The target is an archaeal thioredoxin-like fold domain-containing protein: MRNKIKVFVKGCRTCEEVLEMLEIGKCSGCELIVLSEEEEIKKYNIKVFPTIIINDKIKIEGKPNFPLICSEELYRFLEKNYSIN

The starting antibody Fv, its heavy (HC) and light (LC) chains each numbered sequentially, is: VH: EVQLQESGPSLVKPSQTLSLTCSVTGDSITRSSFSWIRKFPGNKLEYMGYIGYDGDTDYHPSLKSRISITRDTSKNQHYLQLSSVTTEDTATYYCANFGGTYWGEGTLVTVSA VL: DIVLTQSPATLSVTPGDSVSLSCRASQSVDLYLHWYQQKSHESPRLLIKYASQSVSGIPSRFSGSGSGTDFTLSINSVETEDFGMYFCQQTYDDDVTFGGGTKLEIK

A model of the two together, with the target as the first chain:
Amino acid sequence: MRNKIKVFVKGCRTCEEVLEMLEIGKCSGCELIVLSEEEEIKKYNIKVFPTIIINDKIKIEGKPNFPLICSEELYRFLEKNYSIN
Amino acid sequence: EVQLQESGPSLVKPSQTLSLTCSVTGDSITRSSFSWIRKFPGNKLEYMGYIGYDGDTDYHPSLKSRISITRDTSKNQHYLQLSSVTTEDTATYYCANFGGTYWGEGTLVTVSA
Amino acid sequence: DIVLTQSPATLSVTPGDSVSLSCRASQSVDLYLHWYQQKSHESPRLLIKYASQSVSGIPSRFSGSGSGTDFTLSINSVETEDFGMYFCQQTYDDDVTFGGGTKLEIK
Repeated sequence: MRNKIKVFVKGCRTCEEVLEMLEIGKCSGCELIVLSEEEEIKKYNIKVFPTIIINDKIKIEGKPNFPLICSEELYRFLEKNYSIN
Repeated sequence: EVQLQESGPSLVKPSQTLSLTCSVTGDSITRSSFSWIRKFPGNKLEYMGYIGYDGDTDYHPSLKSRISITRDTSKNQHYLQLSSVTTEDTATYYCANFGGTYWGEGTLVTVSA
Repeated sequence: DIVLTQSPATLSVTPGDSVSLSCRASQSVDLYLHWYQQKSHESPRLLIKYASQSVSGIPSRFSGSGSGTDFTLSINSVETEDFGMYFCQQTYDDDVTFGGGTKLEIK
């Protein structure tokens, strides 16, 4: 799968852990974009850190309670449960 | 390459404030995050708190009323302050980076009358 | 707080043996479980992060497995330099905690 993953972060421990988990679990060819600038945070109306946005369709706020390991099953789960609509 | 070094007094009296410095070389504290951890007699490890590359802090709830972690980016140093110490605060104090791959040597602090 | 229970408390082995150390969490920590080694008079050394992820500079004989509440550190063919204390750490919740440790010692 070729996904565009935006991660909005600040210097919090949870932010750094989620970013590490994403690096470990992302598919080959997926793009990981780390965002911390105020302009981008405002543009996307980010209120919780970290926030993960995948393909501009899926939004995960805070630390996930599920493994972030690339699979079609994970993507379908996220589409069902975390879609922005 | 990255090195961490704790420094401060090795003996502190009860009710005083314990103050320690973590000096960082080989990386900037504005690009890395750090934790304070202590080891009690009897080999018990306790996470004390965290300071992020942006200066954000987070403290273990049992210490939250007595702990402060600060930094001086011009000196590339972090500071631990633990107020109102008792003999139960006797431990070896470590600073470490976020990832846990770099640790200071640790410094033994004894709290004794 | 999430309590991490390590077993056994002491494990006596001969160099060349393969061993497994257990860490059990009082509630799920997902994959947010890390393993440290600490030898006498040394600082802790990170061995495994996020249950099973390798750490640069750590020998491949160290491996980790598990998720949720039950975790294992495996050492394939123990070497003399491996004797010392082993701690698990969870970072799932804000109240980061360590296990009580397992001492790996020569038989």

All structures and outcomes here are computed predictions rather than measurements, and real binding may differ.

## Mutant 1

Against the starting sequence, the first working design, is LC Asp30Glu/Tyr32Leu a stronger binder, a weaker binder or no change?

Result: A far weaker predicted binder. In CDR-L1, LC Tyr32 lies against target Glu17, Met21 and Lys63, while LC Asp30 grazes Phe66 and Pro67. The mutant cannot be placed reliably, so lost aromatic packing is only a possible cause.

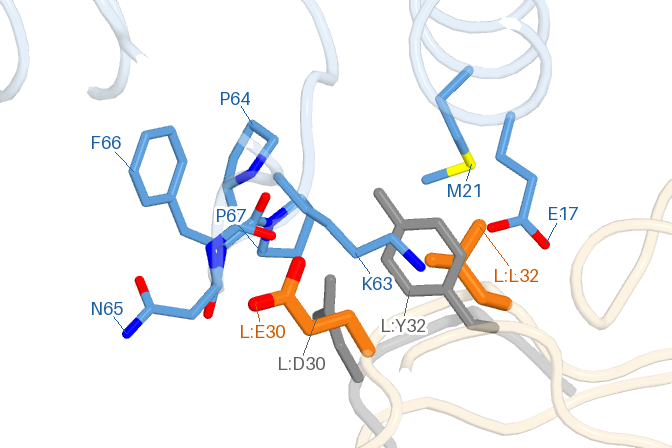
LC Asp30Glu/Tyr32Leu is overlaid on the earlier pose near target Met21 and Phe66, with old side chains gray, new ones orange and target residues blue. In every panel, a dashed line is a polar contact in that particular model; only those that persist from model to model count as bonds in the text.

## Mutant 2

Compared with the working design, does LC Tyr32Leu/Thr91Ala improve binding?

Result: No, predicted binding declines sharply. The same ring is removed, along with the CDR-L3 threonine that hydrogen-bonds to target Glu17. No dependable pose emerges to show which loss matters more.

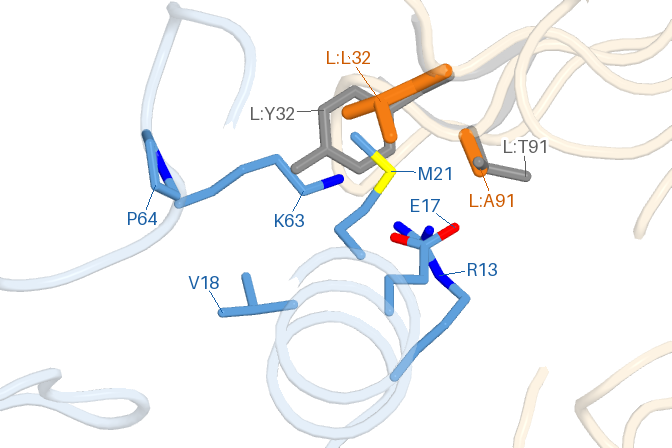
LC Tyr32Leu/Thr91Ala is overlaid on the earlier pose beside target Glu17, Met21 and Lys63.

## Mutant 3

Does HC Ser33Asp/LC Leu31Val undermine what the working design does well?

Result: Yes, severely, in the prediction. HC Ser33 in CDR-H1 hydrogen-bonds to target Glu16, and LC Leu31 meets Met21. The mutant docks differently, with HC Asp33 against target Ser28 and Gly29. Repulsion from Glu16 may disfavor the original placement.

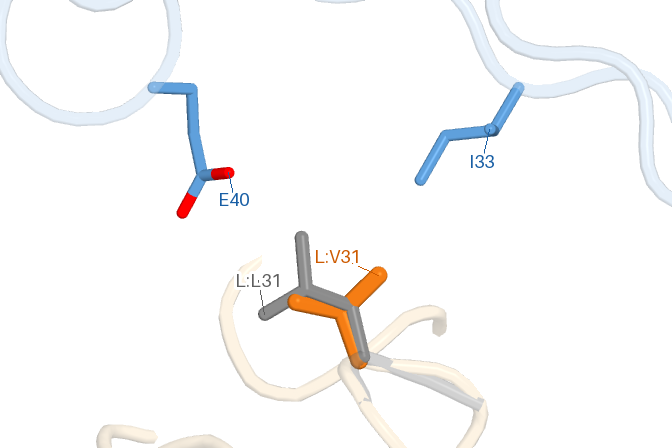
LC Leu31Val appears near target Ile33 and Glu40, with the old binder overlaid on the new pose.

## Mutant 4

Does HC Gly99Ser/LC Leu31Phe reduce affinity for the target?

Result: No, predicted affinity increases, and this becomes the working design. LC Phe31 keeps the leucine's contact with target Met21 and extends to Asn65, Phe66 and Pro67, while LC Tyr32 gains a hydrogen bond to the Pro64 backbone. HC Ser99 in CDR-H3 only brushes Glu20. The larger ring plausibly suits this mostly nonpolar patch, though neither mutation is tested alone.

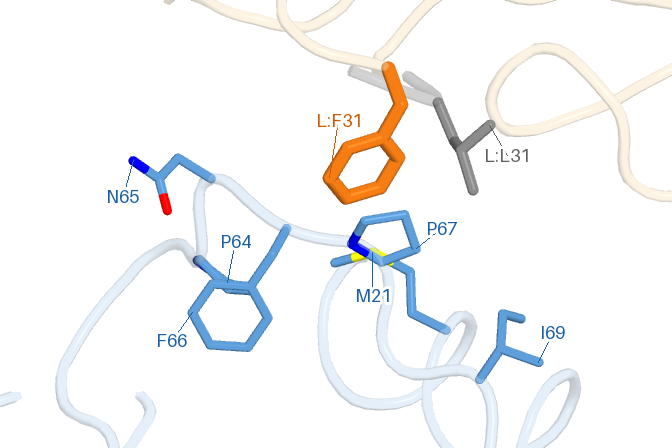
LC Leu31Phe is shown with target Met21, Asn65, Phe66 and Pro67.

## Mutant 5

If built, would HC Tyr50Ala/Tyr53Gly beat the working design?

Result: Probably not; it is expected to fall far short. These CDR-H2 tyrosines cover target Lys10 through Arg13 and hydrogen-bond to the backbone there. Their small replacements hardly reach the target, probably leaving that stretch uncovered.

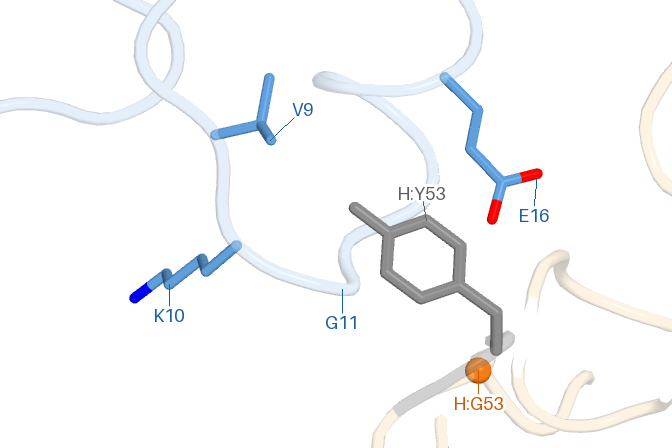
HC Tyr53Gly is shown with target Lys10, Gly11 and Glu16.

## Mutant 6

Does LC Tyr32Phe/Tyr50Glu help or hurt?

Result: It hurts predicted binding badly. LC Tyr32 hydrogen-bonds to the target Pro64 backbone, and LC Tyr50 in CDR-L2 bonds to Glu20 and the Glu17 backbone. The mutant's pose is uncertain, but losing a hydroxyl and bringing an acid toward an acidic helix could both cost.

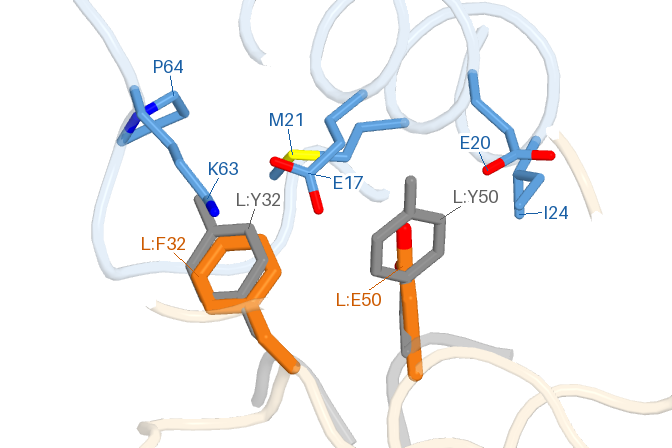
LC Tyr32Phe/Tyr50Glu is shown with target Glu17, Glu20 and Pro64.

## Mutant 7

Which bin fits LC Asp30Gly/Tyr92Gln: stronger binder, weaker binder or no change?

Result: No change is predicted, and the working design stays. LC residues 30 and 31 lose contact with target Asn65. LC Gln92 in CDR-L3 keeps the hydrogen bond to Lys63, which uses the binder's backbone and so need not depend on tyrosine.

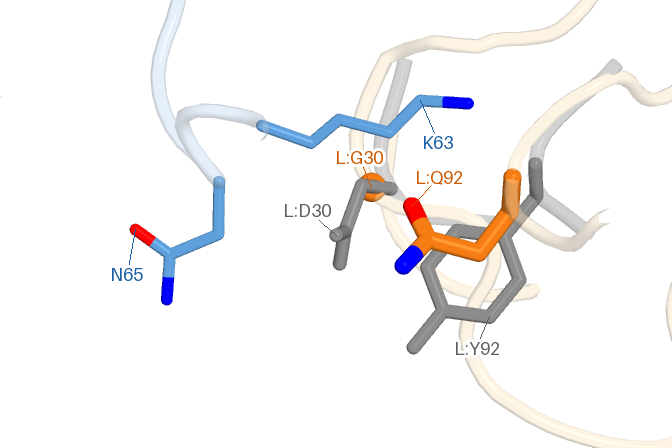
LC Asp30Gly/Tyr92Gln is shown with target Lys63 and Asn65.

## Mutant 8

Does LC Val55Ile/Tyr92Asp bind better than the working design?

Result: No, predicted binding is on a par, and neither mutation is kept. LC residue 55 in CDR-L2 makes no lasting contact in either form. LC Asp92 retains the backbone bond to target Lys63, again suggesting a tolerant position.

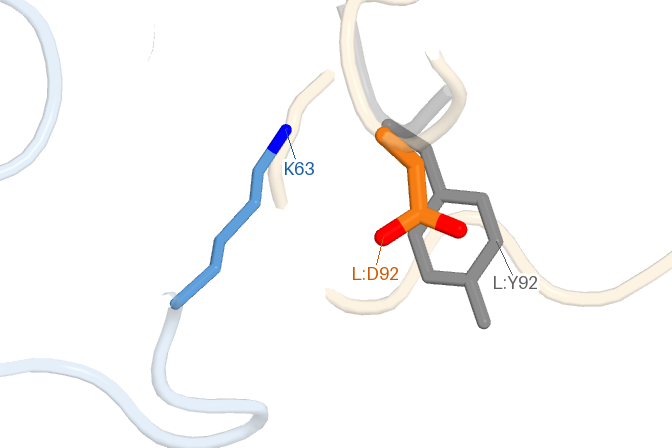
LC Tyr92Asp is shown with target Lys63.

## Mutant 9

Does LC Phe31Leu/Gln53Arg undermine the working design?

Result: Yes, it undermines predicted binding. LC Leu31 holds target Pro67 but gives up Met21, Asn65 and Phe66. In CDR-L2, LC Arg53 rests on Ile24 as the glutamine does, so the lost ring seems the likelier cause.

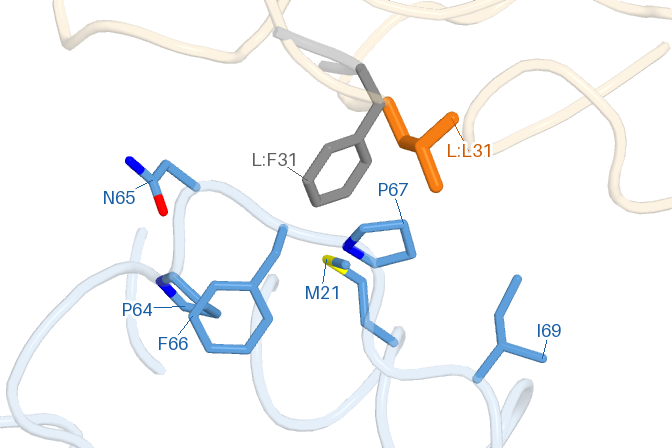
LC Phe31Leu is shown with target Met21, Phe66 and Pro67.

## Mutant 10

Does HC Tyr53Glu/LC Val96Ile reduce affinity?

Result: Yes, computed affinity drops steeply. A ring lying against target Lys10, Gly11 and Glu16 gives way to a negative charge near Glu16, which probably repels it. HC Tyr50 also loses its bond to Gly11. LC Ile96 in CDR-L3 makes fuller contact with Arg13, evidently without compensating.

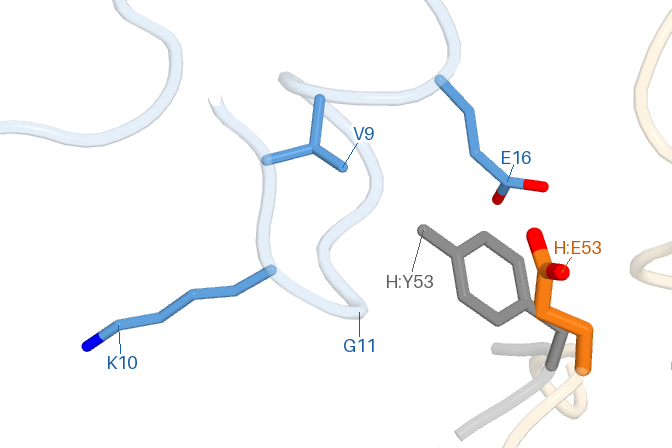
HC Tyr53Glu is shown with target Lys10, Gly11 and Glu16.

## Mutant 11

Assuming HC Ser33Ala/Gly52Arg were made, would it outbind the working design?

Result: Probably not; it is predicted to trail by a wide margin. Alanine lacks the hydroxyl for bonding to target Glu16, and arginine adds bulk where CDR-H2 skims Gly11. Crowding is plausible, but there is no trustworthy pose to confirm it.

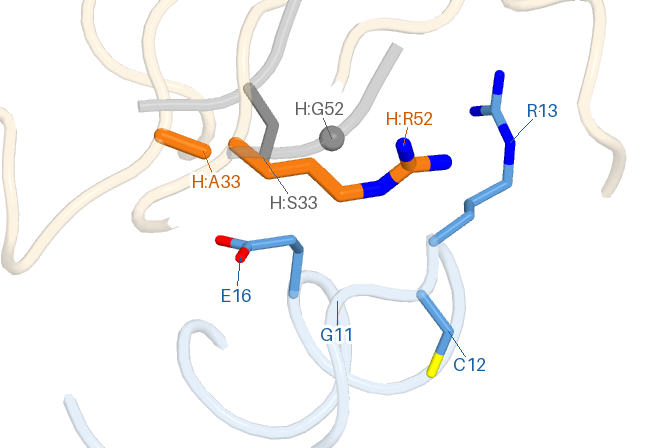
HC Ser33Ala/Gly52Arg is shown with target Gly11 and Glu16.

## Mutant 12

Does HC Asp58Trp/Ser99Asn help or hurt?

Result: It greatly hurts modelled binding. HC Asn99 gains a hydrogen bond to target Glu20, but HC Trp58 in CDR-H2 forfeits a salt bridge with Arg13, and HC Phe98 loses its Arg13 contact too. The weakened hold on that arginine may outweigh the new bond.

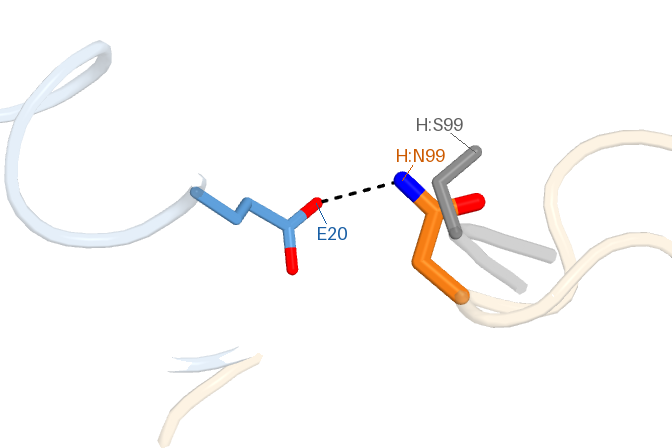
HC Ser99Asn is shown with target Glu20.

## Mutant 13

Is HC Gly52Leu/LC Tyr50Trp stronger, weaker or unchanged as a binder?

Result: Much weaker, by prediction. LC Trp50 still covers the target helix, though without the hydrogen bond to Glu20. HC Leu52 presses on target Gly11 and Cys12, while HC Tyr50 and HC Tyr53 lose their bonds to that loop's backbone. Added bulk may wedge the loop away.

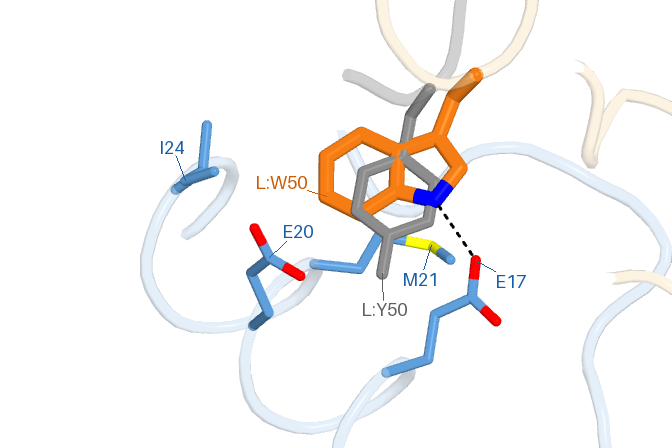
LC Tyr50Trp is shown with target Glu17, Glu20, Met21 and Ile24.

## Mutant 14

Relative to the working design, does LC Asp30Asn/Tyr92Gln improve binding?

Result: Yes, predicted binding improves, and this becomes the working design. Both positions keep their contacts, with target Asn65 and Lys63 respectively, and HC Tyr50 gains a bond to the Cys12 backbone. Mutant 7 differs only in having LC Gly30, which points to the asparagine in this background. The contacts do not clearly explain why.

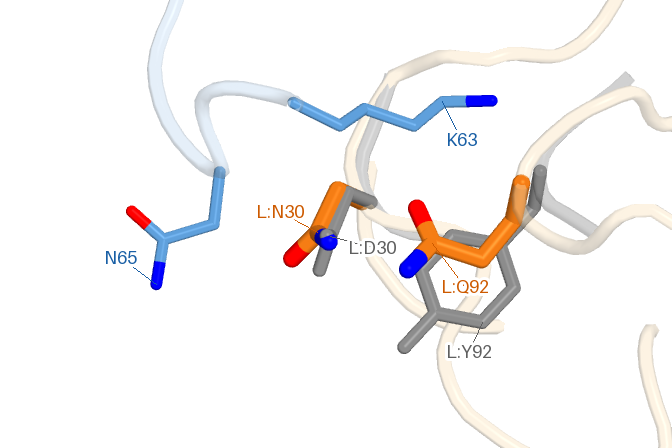
LC Asp30Asn/Tyr92Gln is shown with target Lys63 and Asn65.

## Mutant 15

Does HC Tyr50Ser/Asp54Asn undercut the working design's strengths?

Result: Yes, binding is expected to weaken. HC Ser50 loses the tyrosine's hold on target Gly11, Cys12 and Arg13, presumably because it is too short. Nearby in CDR-H2, HC Asn54 lacks the aspartate's hydrogen bond to the Gly11 backbone.

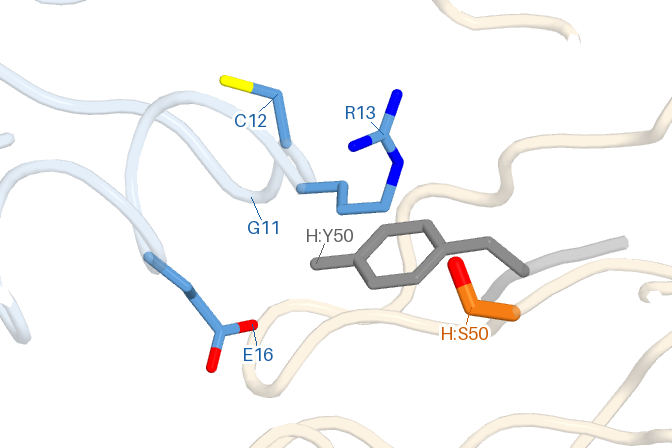
HC Tyr50Ser is shown with target Gly11, Cys12 and Arg13.

## Mutant 16

Does HC Tyr50Ser/LC Asp93Asn lower affinity?

Result: Yes, predicted affinity falls sharply. HC Ser50 again loses the target loop, and LC Asn93 in CDR-L3 drops a backbone hydrogen bond to target Arg13. The larger decline suggests that, alongside this serine, LC Asp93Asn costs more than HC Asp54Asn.

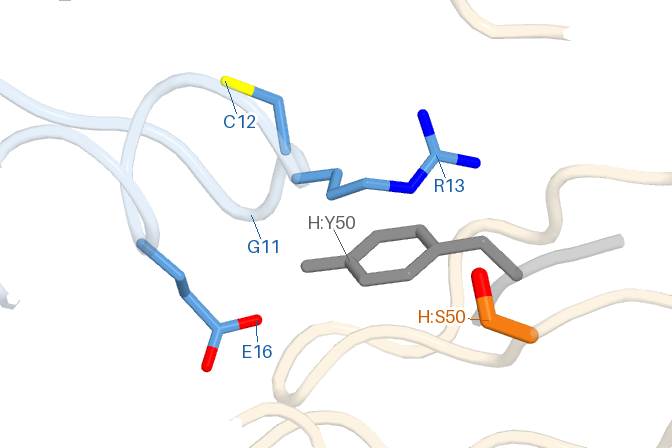
HC Tyr50Ser is shown with target Gly11, Cys12, Arg13 and Glu16.

## Mutant 17

If built, would HC Tyr50Phe/LC Tyr50Gly beat the working design?

Result: Probably not; it is expected to fall short. HC Phe50 still lies against target Gly11 through Arg13 but, lacking a hydroxyl, loses the bonds to their backbone. LC Gly50 gives up nearly all the tyrosine's contact with the target helix. Either loss could be responsible.

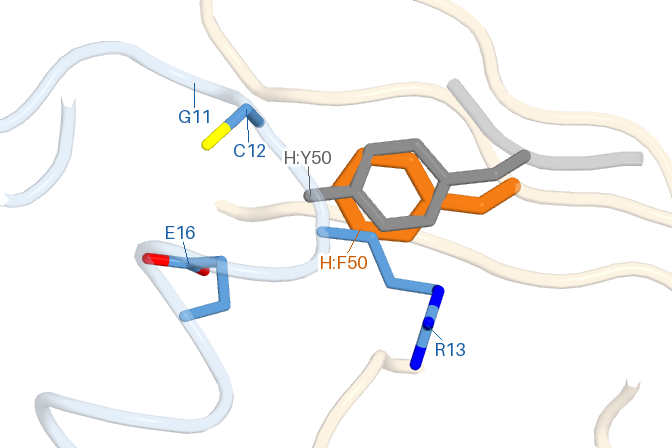
HC Tyr50Phe is shown with target Gly11, Cys12 and Arg13.

## Mutant 18

Does HC Tyr53Arg/LC Phe31Tyr help or hurt?

Result: It hurts predicted binding. HC Arg53 forms a salt bridge with target Glu16, and LC Tyr31 adds a hydrogen bond to the Phe66 backbone. However, the packing of HC Tyr53 and its bond to the Lys10 backbone disappear, and HC Tyr50 loses some loop contacts. The new polar pairings apparently cannot replace that fit.

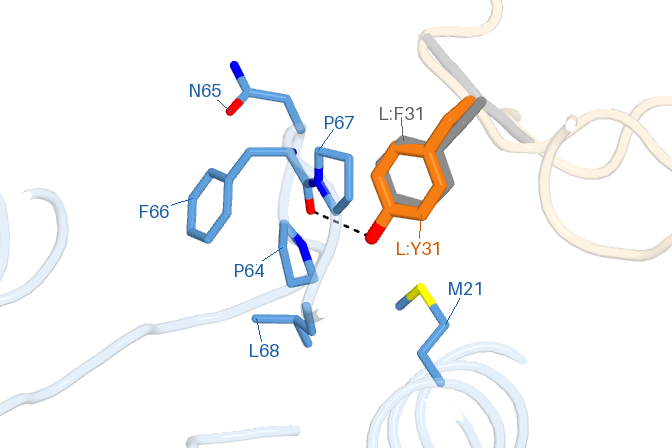
LC Phe31Tyr is shown with target Met21, Phe66 and Pro67.

## What the target wants

The best design is Mutant 14, predicted to bind far better than the start, with a confidently modelled interface. It carries HC Gly99Ser and LC Asp30Asn/Leu31Phe/Tyr92Gln: VH: EVQLQESGPSLVKPSQTLSLTCSVTGDSITRSSFSWIRKFPGNKLEYMGYIGYDGDTDYHPSLKSRISITRDTSKNQHYLQLSSVTTEDTATYYCANFSGTYWGEGTLVTVSA VL: DIVLTQSPATLSVTPGDSVSLSCRASQSVNFYLHWYQQKSHESPRLLIKYASQSVSGIPSRFSGSGSGTDFTLSINSVETEDFGMYFCQQTQDDDVTFGGGTKLEIK

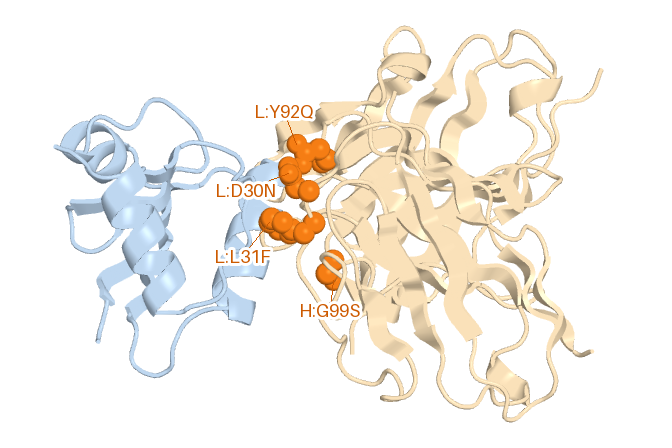
The final complex shows the target in pale blue, the binder in pale orange and side chains changed from the start as orange spheres.

Because mutations come in pairs, most single-position preferences are inferences. Along target Lys10 through Arg13, the predictions favor HC Tyr50 and HC Tyr53, which combine ring packing with hydrogen bonds to the target backbone, supported by HC Asp54 and a compact HC Gly52. Target Arg13 suits acidic neighbors: LC Asp94 forms a salt bridge with it in the final model, and HC Asp58 and LC Asp93 appear worth keeping.

Along the target's acidic helix, they favor small hydroxyl side chains at HC Ser33 and LC Thr91 for Glu16 and Glu17, a positive LC Lys49 for Glu20, and aromatic cover from HC Phe98 and LC Tyr50. Between target Met21 and the Lys63 to Pro67 loop, they favor the rings of LC Phe31 and LC Tyr32 beside a neutral LC Asn30. LC position 92 bonds through its backbone and tolerates varied side chains.

The predictions argue against acids facing target Glu16 or Glu20, bulk at HC position 52, and shrinking the interface aromatics or trading their packing for a single new polar bond.